User: The target is an E2 ubiquitin-conjugating enzyme from Mesangiospermae.
Target sequence: MTSSSASTRKALSKIACNRLQKELVEWQVNPPSGFKHKVTDNLQRWVIEVNGAPGTLYANETYQLQVDFPEHYPMEAPQVIFLNPAPLHPHIYSNGHICLDILYDSWSPAMTVSSICISILSMLSSSTVKNSF
Starting binder, an 80-residue minibinder: SYVEKLEELYRILSEFAESGEFDDDYYREFNAFKRFLEYIKKRGVNVADIEAVVDYMDEDDEDDLKILLRALRRLIKKLR

A model of the two together, with the target as the first chain:
Amino acid sequence: MTSSSASTRKALSKIACNRLQKELVEWQVNPPSGFKHKVTDNLQRWVIEVNGAPGTLYANETYQLQVDFPEHYPMEAPQVIFLNPAPLHPHIYSNGHICLDILYDSWSPAMTVSSICISILSMLSSSTVKNSF
Amino acid sequence: SYVEKLEELYRILSEFAESGEFDDDYYREFNAFKRFLEYIKKRGVNVADIEAVVDYMDEDDEDDLKILLRALRRLIKKLR
């Protein structure tokens, strides 16, 4: 059972490990405003606490993002979803999936976890309605 | 042209990736490759995606070099 689960997840490449270790240090020294990385022993999965910006529909609300890194990060985009309960937003499915082009066709290896988080908070902050997608 | 030089560098670095022999000739060629990236960057070519690989790779790791070669193919294709 456990070996079957392990066989479906590829270990991070050296590039991915080096990149994520540097990003982790940057998060410890200068975390993006409104976010907190929850420490885990699994570099391949980050859990990030997201605080809704003041003056928005999400003020005083806290959500959790799960970020799963593929073997060849940053050549390939990470998988990013909201853990339950997801925020109600026109571009966020009730299951936590996020309709944001930088996570798919507009991904660039120059993007970071920090830049992804900032883009997501910007998307939340720009909404005038709380409807799920 | 930039494409012709990048294709030449791709072939050269591919030979080292296949052999796994990271000797003085390899480091000379890899450094020439990095200098050429800086050269075309100064002339307006967007090299940010390949720099994201170069900046975090072990220069003498066969698997990392193969990932770089994949990024280099993407750059060549974009410039054609």
């Amino acid at each position: 059972m456990t070996s079957s689960s392990a066989s479906t997840r590829k270990a991070l490449s050296k590039i991915a490990c080096n990149r994520l270790q540097k990003e982790l240090v940057e998060w410890q020294v200068n975390p993006p405003s409104g976010f907190k990385h929850k420490v885990t022993d699994n570099l391949q999965r980050w859990v990030i606490e997201v605080n809704g910006a003041p003056g928005t529909l999400y003020a005083n609300e806290t959500y959790q993002l799960q970020v799963d890194f593929p073997e060849h990060y940053p050549m390939e985009a990470p998988q990013v979803i909201f853990l339950n309960p997801a925020p109600l937003h026109p571009h966020i499915y009730s299951n936590g999936h996020i309709c944001l082009d930088i996570l798919y066709d507009s991904w660039s290896p120059a993007m970071t976890v920090s830049s992804i988080c900032i883009s997501i908070l910007s998307m939340l902050s720009s909404s005038t309605v709380k409807n799920s997608f | 042209s930039y494409v012709e030089k990048l294709e030449e560098l791709y072939r050269i670095l591919s030979e080292f990736a296949e052999s796994g022999e990271f000797d003085d000739d390899y480091y000379r060629e890899f450094n020439a490759f990095k200098r050429f990236l800086e050269y075309i960057k100064k002339r307006g070519v967007n090299v940010a995606d390949i720099e994201a690989v170069v900046d975090y790779m072990d220069e003498d790791d066969e698997d990392d070099l193969k990932i770089l070669l994949r990024a280099l193919r993407r750059l060549i294709k974009k410039l054609r």
The structures and binding outcomes discussed here are all computed, and no laboratory measurement stands behind them.
The first round joins four edits, A52P/Y56F/D58N/D64N. In the binder's helix 3, A52 packs against the target's P109, while Y56 lies against the target's N18, R19 and K22 and makes a hydrogen bond to N18 through its own backbone. In the loop that follows, D58 forms a salt bridge with the target's K14. D64, in helix 4, rests on the target's I15. Is this set expected to increase the affinity of the binder for the target?

Reply: No; a large decrease is expected, so the starting design remains the template. The model no longer places the binder confidently, so there are no new contacts to read. One likely contributor is P52, since proline fits poorly inside a helix, but the four edits came together and the blame can't be divided.

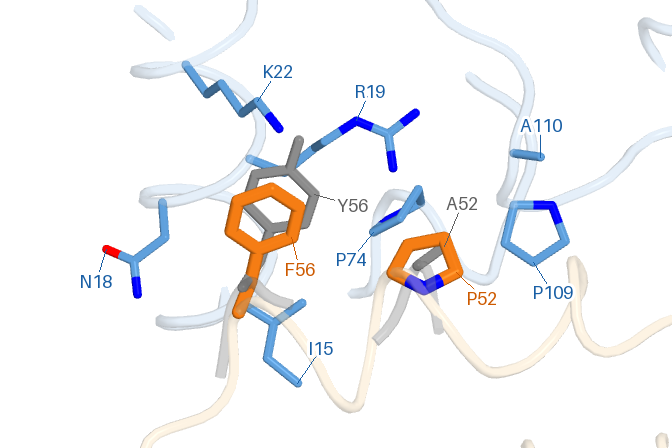
Close-up of Y56F and A52P, with the old side chains gray, the new ones orange, and the target's I15, N18, R19, K22, P74, P109 and A110 blue. In every panel, a dashed line is a polar contact in that particular model; only those that persist from model to model count as bonds in the text.

User: Now a single edit at the same helix 3 position, A52V. The alanine is a small contact against the target's P109, and valine is also greasy but bulkier. What is the expected binding outcome?

Reply: Probably diminished binding, by a plain margin, and the template stays as it is. V52 comes without a trustworthy docked structure. Because this edit stands alone, the predicted loss belongs to it. Valine keeps the greasy character, so the likelier problem is size: there may be little spare room beside P109.

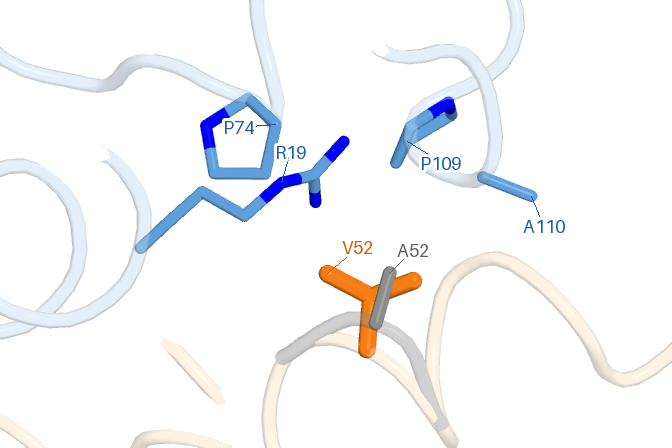
Close-up of A52V with the target's R19, P74, P109 and A110.

User: This round is M57I/D64E/A71L/R74K. M57, in the loop after helix 3, and D64, in helix 4, both lie against the target's I15. Further along helix 4, A71 and R74 touch the target's M75, and the R74 side chain also hydrogen-bonds to M75's backbone. Does the set leave the binding affinity of the binder intact?

Reply: No, affinity is predicted to drop, though not drastically. The template is unchanged. Again the model can't settle on a pose, so the fate of each contact is unknown. All four edits keep the general character of the side chain, greasy for greasy and charge for like charge. That hints that size and shape matter here too, without showing at which position.

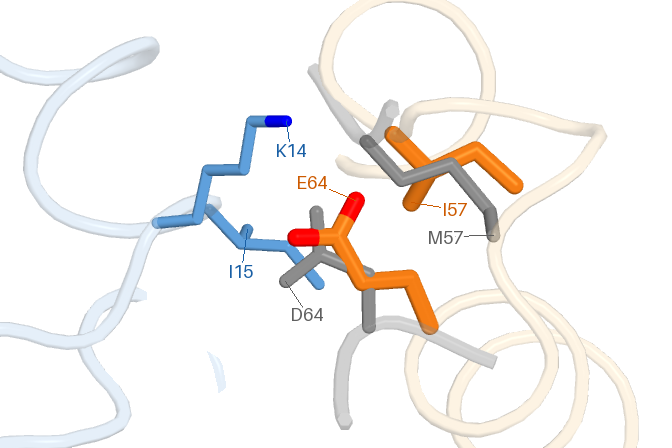
Close-up of D64E and M57I with the target's K14 and I15.

User: Take D49Q. D49 sits in helix 3, where it hydrogen-bonds to the target's S108 and packs on the neighboring P109. Glutamine is longer and has no charge. Is binding gained or reduced?

Reply: Reduced, according to the prediction, and the template keeps D49. No reliable placement of Q49 emerges. Glutamine can still hydrogen-bond, so losing that ability isn't the explanation. More likely, the short, negatively charged side chain of aspartate suits the spot by S108 better than a longer, neutral one.

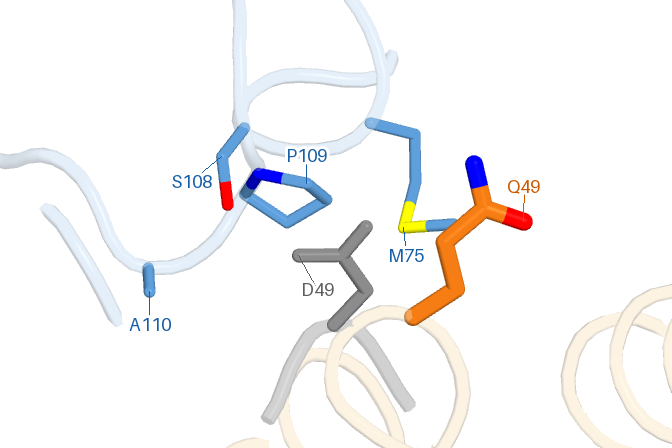
Close-up of D49Q with the target's M75, S108, P109 and A110.

User: The next set, V3I/Y10R/F33L/A48K, is mostly away from the target. V3 and Y10 are in helix 1 and F33 is in helix 2, none with a steady target contact. A48, in helix 3, only grazes the target's A110. Is the set expected to increase affinity?

Reply: No; no change is expected, and the template is kept. The first three positions still have no steady contact, and K48 grazes A110 just as A48 did. With the interface essentially untouched, a flat result is unsurprising.

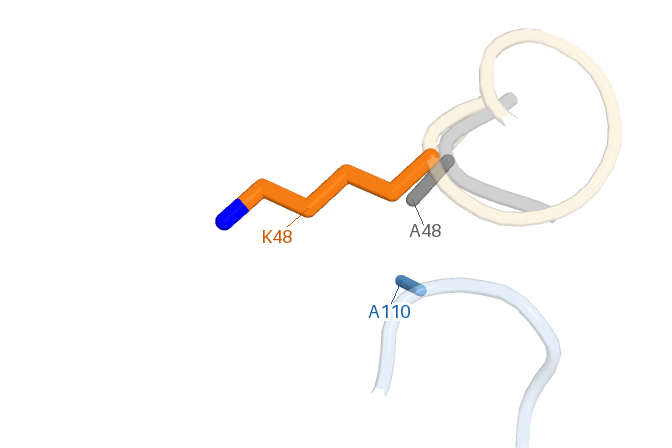
Close-up of A48K with the target's A110.

User: V45A is a single edit in the loop before helix 3. V45 has no steady contact with the target, and the edit trims it to a smaller side chain. What is the expected binding outcome?

Reply: Probably improved binding, so V45A is carried forward into a new template. A45 doesn't touch the target steadily either, and the contacts don't explain the gain. An indirect effect through the binder's own fold is possible, but nothing here demonstrates it.

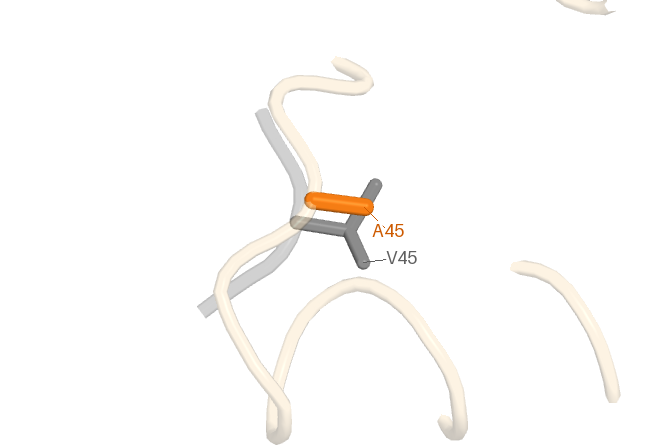
Close-up of V45A, with no target residue near enough to be drawn.

User: On that template, consider A48Y/D49H/A52W/D58Y. A48 grazes the target's A110, D49 hydrogen-bonds to S108 and packs on P109, A52 packs on P109, and D58 packs on K14 and pairs with its charge. Does binding affinity stay intact?

Reply: No, affinity is predicted to drop sharply, and the V45A template stands. The model gives no dependable pose for the variant. The set puts three large aromatic or ring-bearing side chains and a histidine where small or acidic ones had been. Crowding and the lost negative charge opposite K14 are both plausible causes, and the set can't separate them.

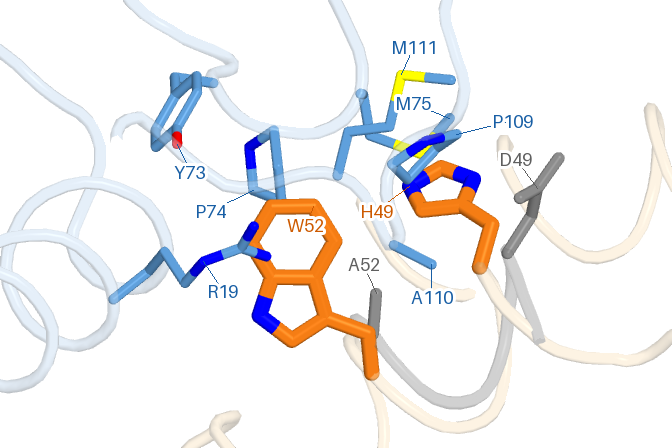
Close-up of A52W and D49H, laid onto the earlier design's pose, with the target's R19, Y73, P74, M75, P109, A110 and M111.

User: V53I makes one greasy residue in helix 3 slightly larger. V53 packs on the target's M75. Is binding gained or reduced?

Reply: Gained, and by a large predicted margin, so V53I joins V45A in the template. I53 still packs on M75 and now reaches the target's P74 as well. Elsewhere, the binder's R70 adds packing on M75. The likely reason is simple: isoleucine has a little more greasy surface to lay against a greasy patch.

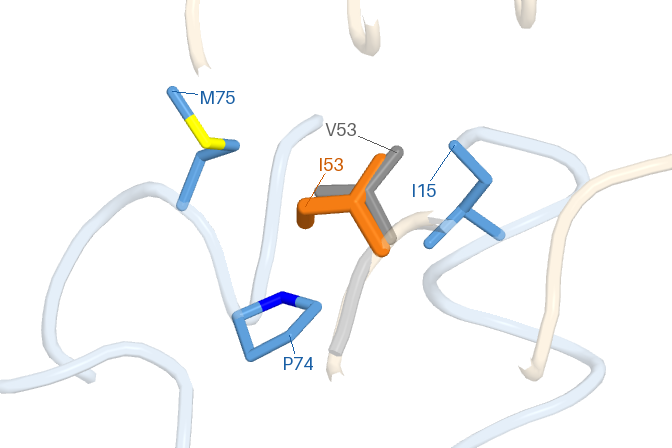
Close-up of V53I with the target's I15, P74 and M75.

User: A71D is a single edit in helix 4. A71 packs against that same M75 of the target, and aspartate would bring a negative charge there. Is it expected to increase affinity?

Reply: No; a large decrease is expected, and the template keeps A71. The complex is no longer confidently modelled. Since nothing else changed, the predicted loss can be pinned on this edit. A charged group facing methionine's greasy side chain probably pays a cost in lost water contacts without a matching partner.

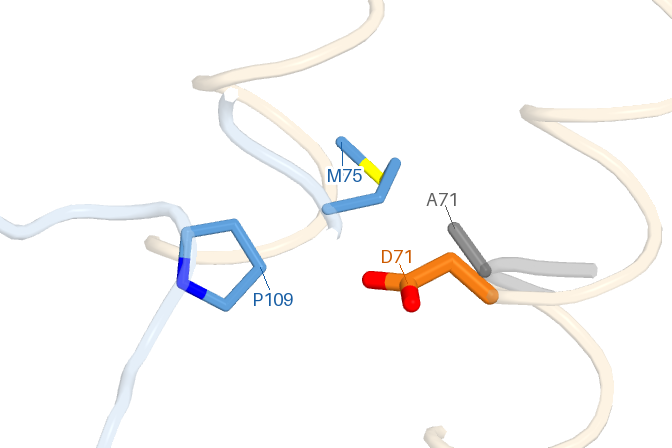
Close-up of A71D with the target's M75 and P109.

User: Here is Y27K/R35A/L72V/R74V. Y27 and R35 in helix 2 and L72 in helix 4 have no steady target contact. R74, also in helix 4, packs on the target's M75 and hydrogen-bonds to its backbone. What is the expected binding outcome?

Reply: Probably diminished binding, so the template doesn't move. V74 only skims M75, and valine's side chain can't make the hydrogen bond. The three other positions remain without steady contacts. The weakened contact at 74 is the visible change and a reasonable suspect, but the edits weren't tested separately.

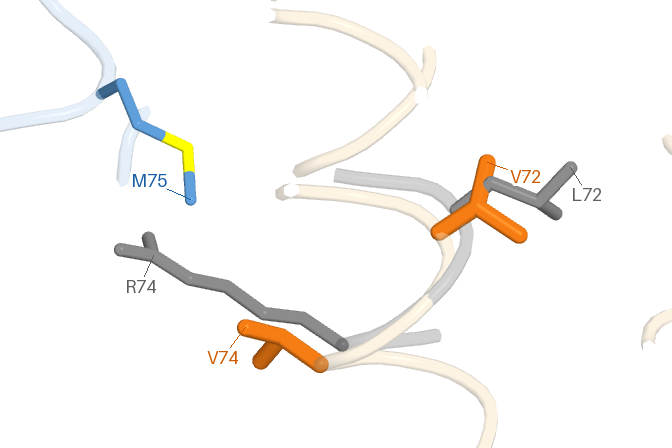
Close-up of R74V and L72V with the target's M75.

User: Now D25E/F33L/A48K/E59P. D25 and F33 are in helix 2 and E59 is in the loop after helix 3, all without steady target contacts. A48 grazes the target's A110. Does the set leave affinity intact?

Reply: No, affinity is actually predicted to increase, and all four edits enter the template. The edited positions touch the target no more than before. Around them, I67 gains packing on the target's M75, while R74 loses its hydrogen bond to M75's backbone but still packs there. These shifts don't clearly account for the gain. F33L and A48K also appeared in the earlier set that changed nothing, which draws attention to D25E and E59P, but no single edit can be credited.

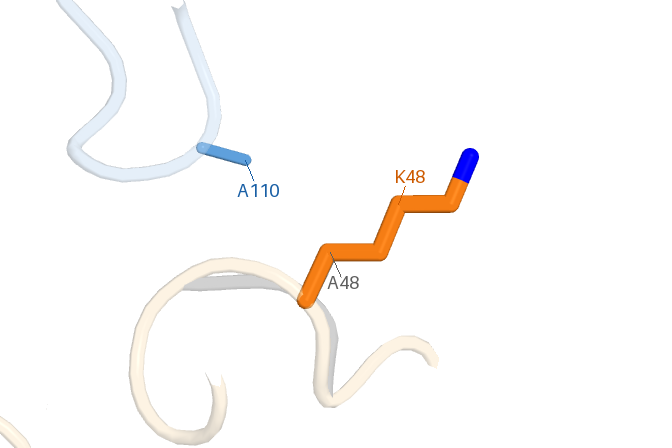
Close-up of A48K with the target's A110.

User: K5R swaps one positive residue for another in helix 1, where K5 has no steady target contact. Is binding gained or reduced?

Reply: Neither; it's predicted to be unchanged, and the template keeps K5. R5 doesn't touch the target steadily either. The charge is the same and the site is off the interface, so there is little reason for a shift.

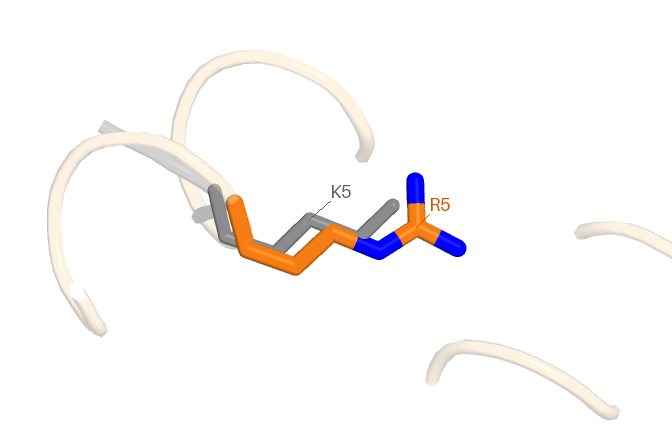
Close-up of K5R, with no target residue near enough to be drawn.

User: This round is D49E/A52E/D61F/R70L. D49 hydrogen-bonds to the target's S108 and packs on S108 and P109, and A52 packs on P109. D61, in the loop, packs on K14 and forms a salt bridge with it. R70, in helix 4, packs on M75 and pairs with E76. Is the set expected to increase affinity?

Reply: No; a large decrease is expected, and the template holds. This time the contacts can be read. E49 packs on M75 and P109 but loses the hydrogen bond to S108. E52 gains a salt bridge with R19 and touches P109 and A110. F61 and L70 keep their packing but lose their salt bridges. Nearby, I53 trades P74 for I15, and I67 lets go of M75. On balance, one new charge pair probably doesn't repay the polar contacts lost, though the edits can't be ranked.

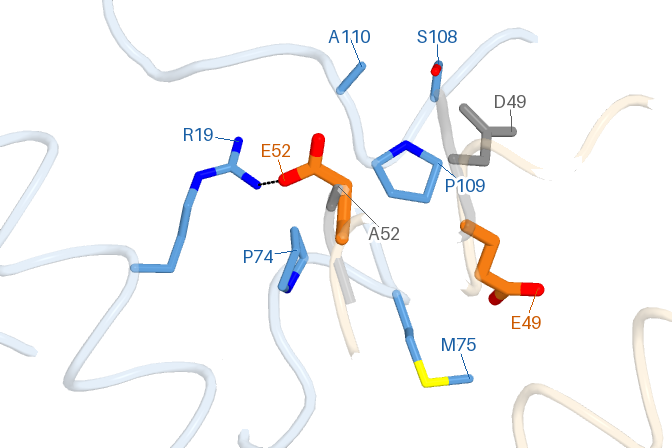
Close-up of A52E and D49E with the target's R19, P74, M75, S108, P109 and A110.

User: E4P puts a proline near the start of the binder, in helix 1. E4 has no steady contact with the target. What is the expected binding outcome?

Reply: Probably unchanged binding, so E4 stays in the template. P4 makes no steady contact either. The site is away from the interface, which likely explains the flat result.

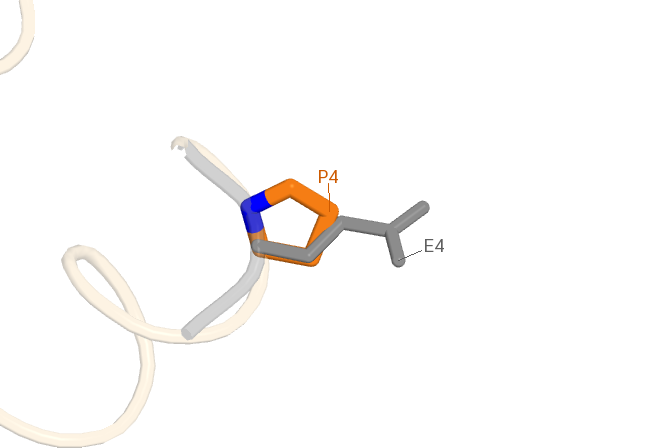
Close-up of E4P, with no target residue near enough to be drawn.

User: Consider D49G/I53V/M57A/D64R. D49 holds the target's S108 and P109, I53 packs on P74 and M75, and M57 and D64 both rest on I15. Does affinity stay intact?

Reply: No, affinity is predicted to fall a long way, and the template is retained. No confident complex is modelled. Three of the edits shorten side chains at the interface and the fourth reverses a charge, so lost contact surface is a fair guess. I53V also undoes an edit that helped on its own, but its share of this loss is unknown.

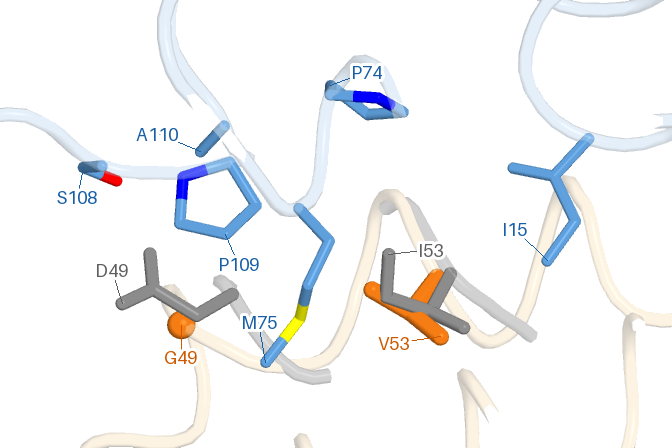
Close-up of D49G and I53V, laid onto the earlier design's pose, with the target's I15, P74, M75, S108, P109 and A110.

User: I53W goes the other way at that position, replacing the isoleucine that packs on the target's P74 and M75 with a much larger aromatic. Is binding gained or reduced?

Reply: Reduced, and heavily, in the prediction. The template keeps I53. W53 has no reliable modelled position. Tryptophan is greasy too, so its bulk is the likelier problem.

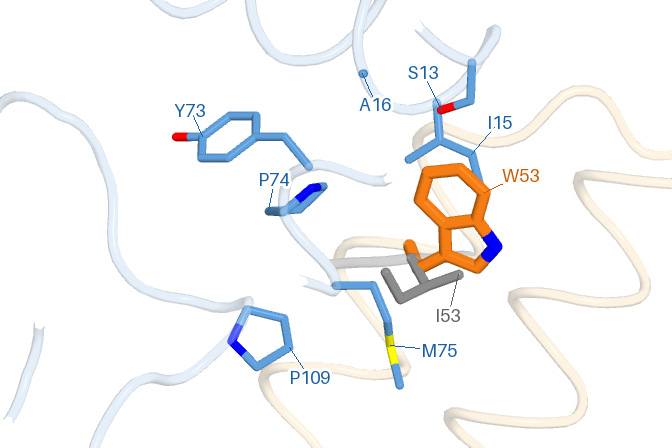
Close-up of I53W, laid onto the earlier design's pose, with the target's S13, I15, A16, Y73, P74, M75 and P109.

User: Which design is the overall best, then, and what does this target want from a binder?

Reply: The best is the template set by the D25E/F33L/A48K/E59P round, which also carries V45A and V53I. Its predicted affinity is far better than the starting design's.
Final binder sequence: SYVEKLEELYRILSEFAESGEFDDEYYREFNALKRFLEYIKKRGANVKDIEAIVDYMDPDDEDDLKILLRALRRLIKKLR

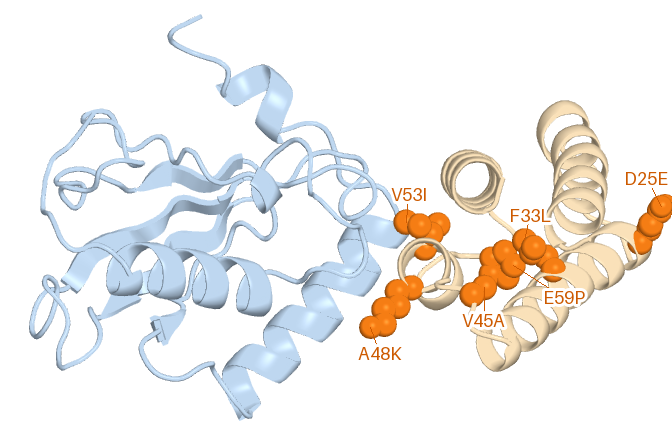
The whole final complex, target pale blue and binder pale orange, with the side chains that differ from the start shown as orange spheres.

The predictions favor a closely fitted greasy center with charged residues around it. At 53, facing the target's P74 and M75, they favor isoleucine: valine is weaker and tryptophan much worse. At 52, against P109, they favor small alanine. Valine alone costs affinity, and proline, tryptophan and glutamate all appear in losing sets. At 71, against M75, alanine also looks best; aspartate alone is very costly, and leucine appears only in a losing set.

At 49, beside S108 and P109, the predictions favor aspartate. Glutamine alone is worse, and histidine, glutamate and glycine fare no better in their sets.

The evidence is softer elsewhere, because those edits were never isolated. Acidic D58 and D61 suit the target's K14, and R70 suits E76. Y56, M57, D64 and I67 cover the helix around I15, and every set that altered one of the first three lost affinity. R74 is best kept for its packing on M75, though its hydrogen bond there seems dispensable, since the best design lacks it.

Away from the interface, K5R and E4P change nothing, yet V45A helps, so distant positions are worth testing even when contacts can't explain the result. What to avoid is extra bulk at 52 or 53, a negative charge at 71, and giving up the acidic residues that face K14.